The surface that this binder covers on the HK97 gp10 family phage protein of Propionibacteriales is made mostly of loops. They offer small hydrophobic patches and a glycine-rich stretch with exposed backbone and arginine side chains, while a strand contributes a tyrosine.

The target sequence is: MTSSRAEDARRRLELAEQQARREAGEAQVLIDEFVAEARRRGMPTVPLKARTLDGHLVKTDKRGWYLRQNHSIAIDEDVGYHYLVVPGGFMERIRGVQLPGTQPTLVIGRGGRDGETGYLREFLGWVLEGRVNQKD

The 70-residue minibinder lays two helices across this surface and starts as: NELEEMIKELEEEIEIVAEMMDKVGEMAKEGEDDKELARKLHAIYYELIDAEDPLGAQLLELEKALAAAQ

All structures here are computer models, and effects on binding are predicted by scoring them, not measured. Each trial mutates the parent sequence, the best design so far, which is replaced only by a superior variant.

Trial 1 makes E52S in binder helix 2, where the glutamate lies against target G109 and R110 and hydrogen-bonds to the backbone of R110 and G111. The variant is far inferior by the score and has no reliable docked arrangement. In this parent sequence, the loop may depend on glutamate's reach.

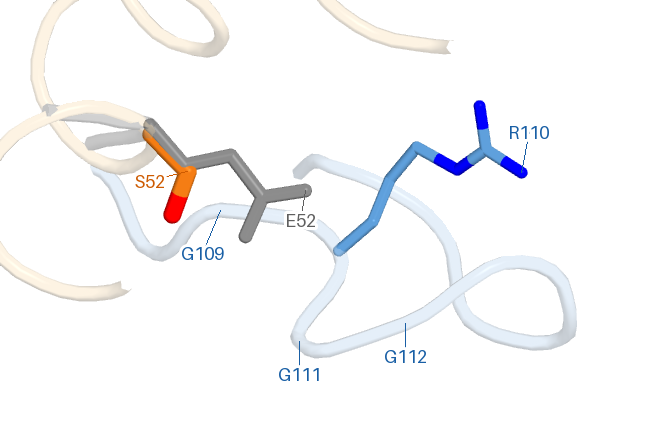
E52S is overlaid on the parent pose, with the old side chain gray, the new one orange and target G109 to G112 blue. Each close-up shows one of several predicted models, with close polar atoms joined by dashes; some don't hold up in repeat predictions, and the text doesn't count them.

Trial 2, H42M, replaces a helix 2 histidine that hydrogen-bonds to the backbone of target V85 and touches V86 and P87. The mutation is predicted to destabilize the complex. The binder's placement becomes uncertain, plausibly because methionine cannot supply that bond.

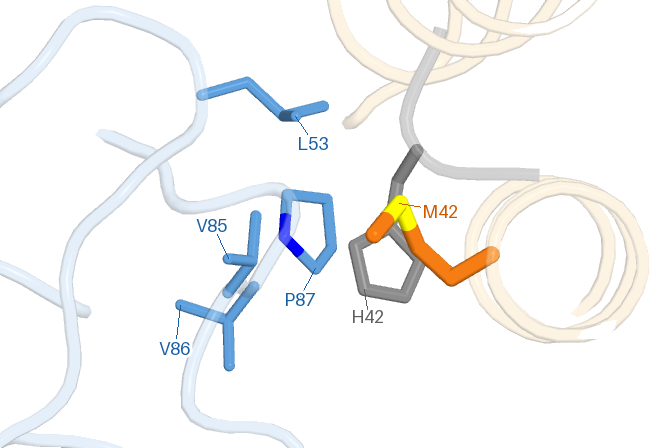
H42M is shown with target L53, V85, V86 and P87.

In trial 3, H42D puts aspartate at the same backbone-binding position. By the score it is greatly inferior, and no dependable pose emerges. A short, charged side chain probably suits this largely nonpolar patch poorly.

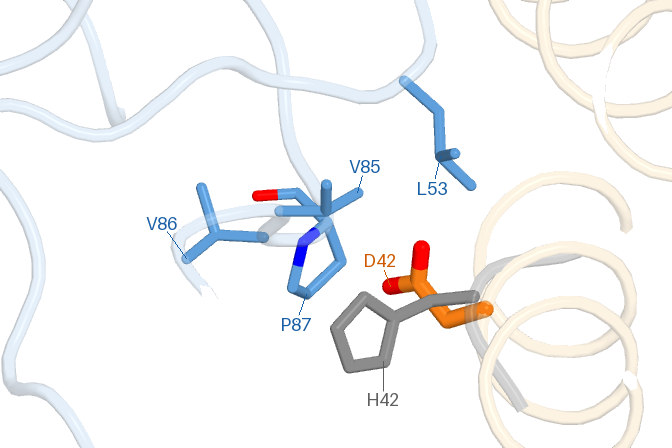
H42D is overlaid on the parent pose beside target V85, V86 and P87.

Trial 4, D22E, lengthens a helix 1 side chain that rests on target R113. Strong destabilization is predicted, with no clear binding geometry. The charge is unchanged, and the contacts do not explain so large an effect.

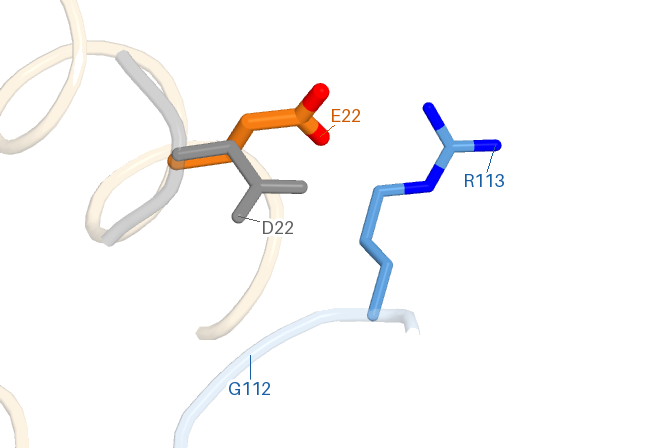
D22E is overlaid on the parent pose near target G112 and R113.

Trial 5 combines D22Y/D53Y. Binder D22 touches target R113, while D53, in helix 2, hydrogen-bonds to target Y83 and the G109 backbone. The pair is inferior by the score and cannot be placed reliably. A ring may crowd the polar site around binder position 53, but neither mutation is tested alone.

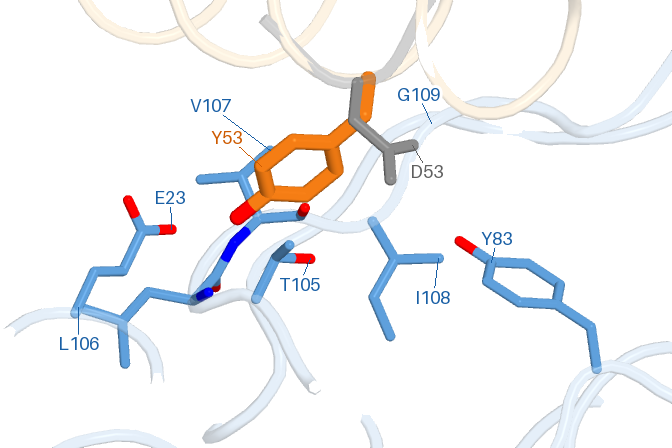
D53Y is overlaid on the parent pose near target Y83, T105 and G109.

Trial 6, L60R, alters a helix 2 leucine nestled among target V107, T117, G118 and Y119. It is predicted to destabilize the complex severely. No convincing pose remains, presumably because a charge now occupies a site suited to hydrocarbon.

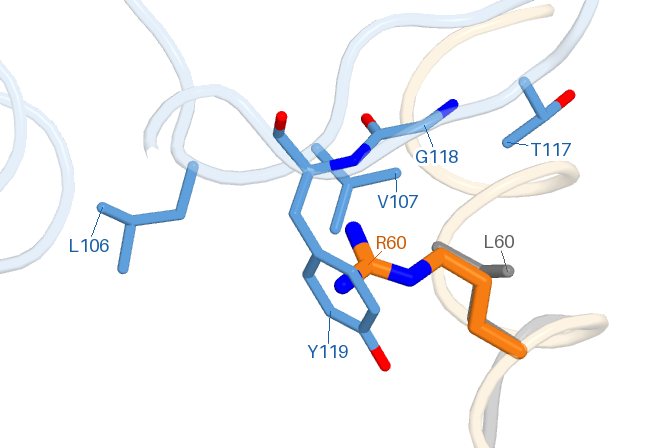
L60R is overlaid on the parent pose among target V107, T117, G118 and Y119.

Trial 7 makes E15Q/E32Y. Binder E15, in helix 1, forms salt bridges with target R110 and R113, and E32, in the connecting loop, sits near the like-charged target D54. The score is essentially unchanged, so neither mutation is kept. Q15 only grazes R110, while Y32 lies against D54. Lost attraction and relieved repulsion may cancel.

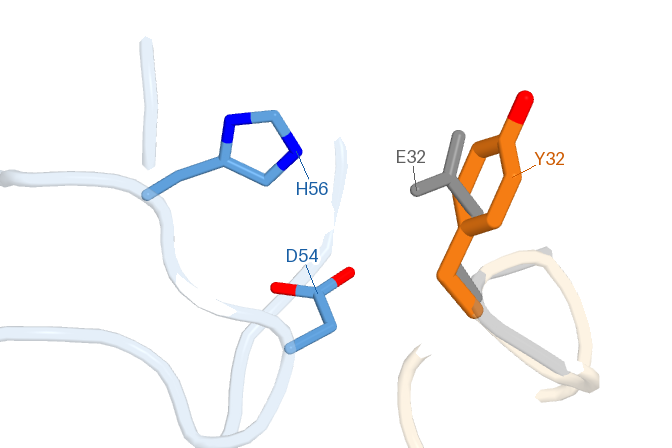
E32Y is shown beside target D54 and H56.

In trial 8, Y46Q removes a helix 2 ring that contacts target Y83, along with a hydrogen bond to the V85 backbone. The result is far inferior by the score, and its pose is unresolved. Polar glutamine is probably a poor packing partner for Y83.

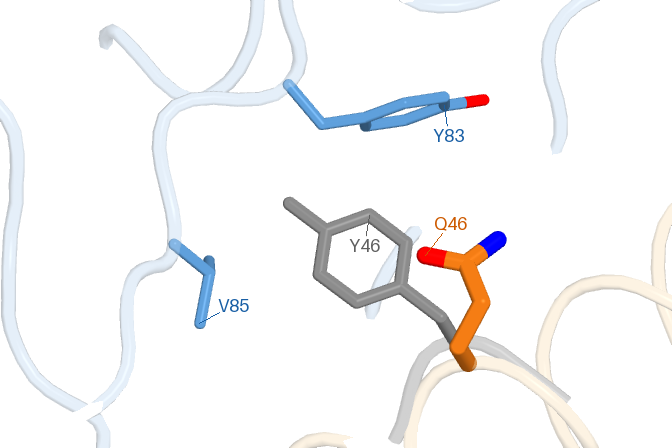
Y46Q is overlaid on the parent pose with target Y83 and V85.

Trial 9, D53N, converts the aspartate bonded to target Y83 and the G109 backbone into an amide. This is predicted to stabilize the complex greatly, and the variant becomes the parent sequence. N53 keeps the same hydrogen-bond partners. A neutral amide probably costs less to withdraw from water, and it can donate hydrogen bonds as well as accept them.

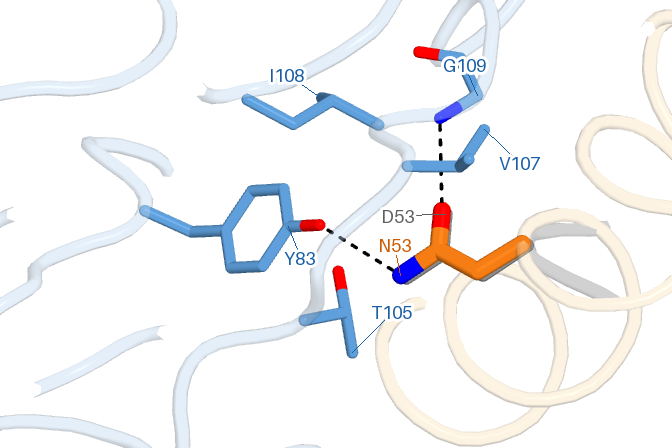
D53N is shown with target Y83, T105 and G109.

Trial 10, A18E/A57V, enlarges a helix 1 alanine facing target G112 and R113 and a helix 2 alanine facing target V107. The score ranks it far inferior. E18 forms salt bridges with R110 and R113, and V57 still meets V107. However, binder E15 loses its bridge to R110, and binder M21 and V24 leave target G111 and L53. Added bulk at either site may displace helix 1.

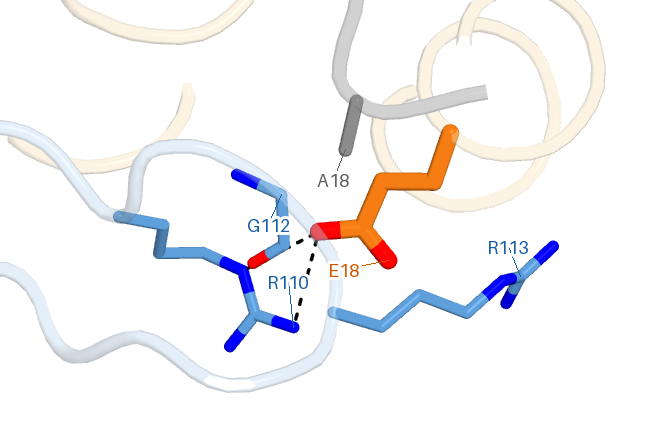
A18E is shown with target R110, G112 and R113.

Trial 11 repeats H42M with N53 present, again removing the histidine bonded to the target V85 backbone. Here the predicted destabilization is large. M42 contacts target L53, V85, V86 and P87 without that bond, and contacts shift elsewhere: binder K35 gains a bridge to target E92, while binder V24 leaves L53. Nonpolar packing apparently cannot replace the histidine's directional bond.

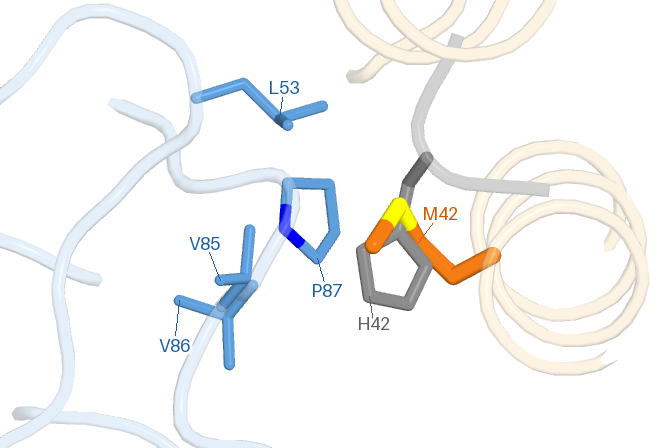
H42M is shown amid target L53, V85, V86 and P87.

Trial 12, A28I, enlarges a helix 1 alanine lying against target L53 and D54. The variant proves much inferior by the score. I28 retains only L53, binder V24 loses L53, and binder H42 loses its bond to target V85. The branched side chain seems to push the binder out of position.

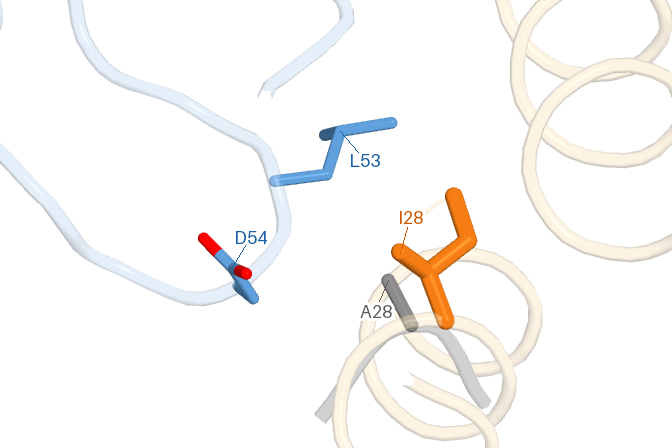
A28I is shown against target L53 and D54.

Trial 13, D50K, reverses the charge of a helix 2 residue with no persistent target contact. It is superior by the score and is carried forward. K50 also finds no steady partner, and binder Y46 loses its bonds to the backbone of target Y83 and V85. The contacts do not explain the gain, though reducing the binder's negative charge may help.

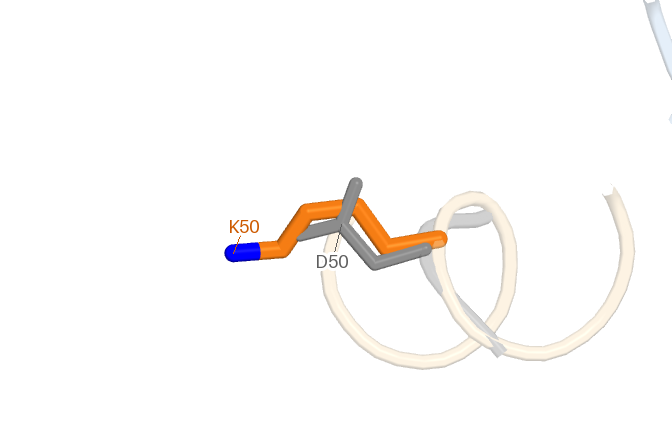
D50K is shown with no target residue near enough to draw.

Trial 14 makes A38L/Y46I in helix 2. A38 only brushes target L53, P87 and G88, and Y46 now rests on target Y83 and T102. Together the mutations are predicted to stabilize the complex, and both are kept. L38 settles on P87, while I46 maintains contact with Y83. Better nonpolar packing is a plausible cause, but the credit cannot be divided.

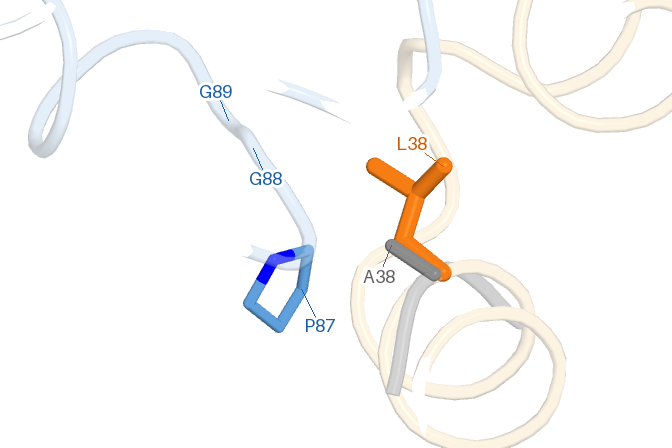
A38L is shown beside target P87, G88 and G89.

Trial 15, V24I/E52S, changes a helix 1 valine touching target L53 and the glutamate bonded to the backbone of target R110 and G111. The combination is superior by the score and becomes the parent sequence. I24 stays on L53, and S52 touches G109 without the backbone bonds. Binder I14 gains contact with R110, while A18 and D22 lose packing against R113. The contrast with trial 1 suggests that I24, the mutations already adopted, or both make serine acceptable.

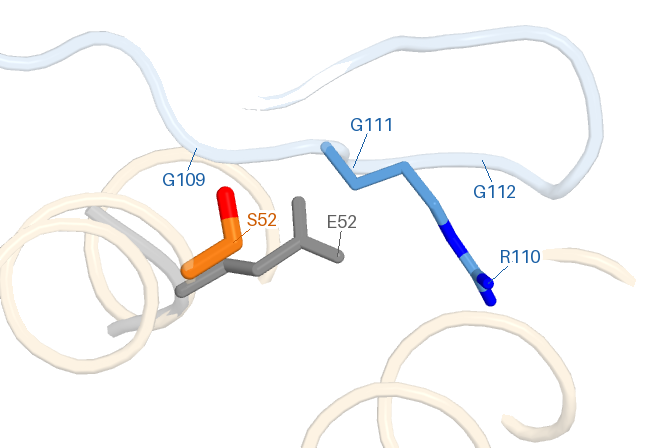
E52S is shown along target G109 to G112.

In trial 16, I49L changes the branching of a helix 2 side chain that meets target Y83. The variant is level with the parent sequence by the score and is not adopted. Leucine also meets Y83, so either shape appears to serve.

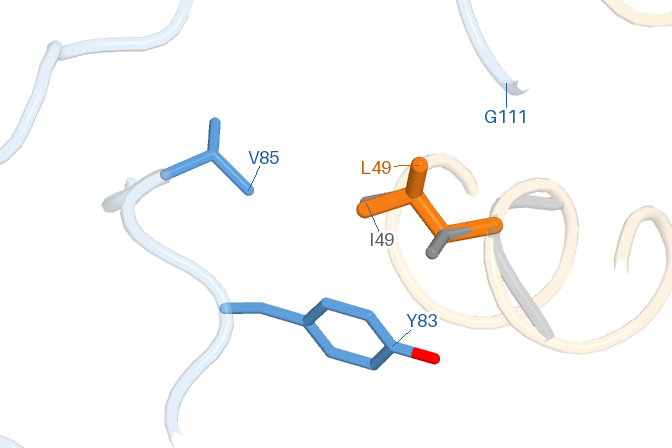
I49L is shown with target Y83, V85 and G111.

Trial 17, K29R, exchanges a helix 1 lysine lying against target D54. Predicted stability is about the same, and lysine stays. Arginine preserves both the charge and the contact, which probably accounts for the tie.

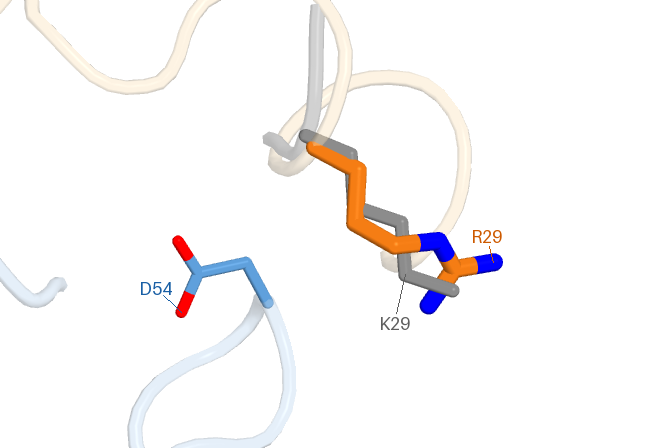
K29R is shown next to target D54.

The best design is that of trial 15, which carries V24I/A38L/Y46I/D50K/E52S/D53N. It is far superior to the start by the score, and its interface is modelled with confidence.

Its sequence is: NELEEMIKELEEEIEIVAEMMDKIGEMAKEGEDDKELLRKLHAIYIELIKASNPLGAQLLELEKALAAAQ

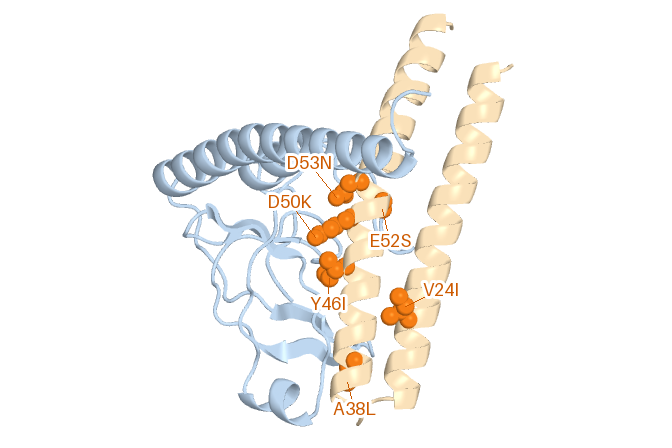
The final complex shows the target in pale blue, the binder in pale orange and the mutated side chains as orange spheres.

The predictions favor a binder that meets this target's exposed backbone with well-placed polar groups: H42 at target V85, and a neutral N53 at target G109 and the Y83 side chain. Around these they favor nonpolar packing, with binder I24 and Y45 on target L53, L38 on P87, I46 and either isoleucine or leucine at 49 on Y83, and L60 among V107 and Y119. In the final model, binder E15 and D22 pair with the target arginines, and K50, preferred to aspartate, rests on Y83.

The predictions disfavor methionine or aspartate at binder position 42, glutamine at 46, arginine at 60 and glutamate at 22. They favor keeping alanine at 28 and, less certainly because they were changed together, at 18 and 57. Serine at 52 depends on context, being strongly disfavored alone in the starting design but accepted alongside the other retained mutations.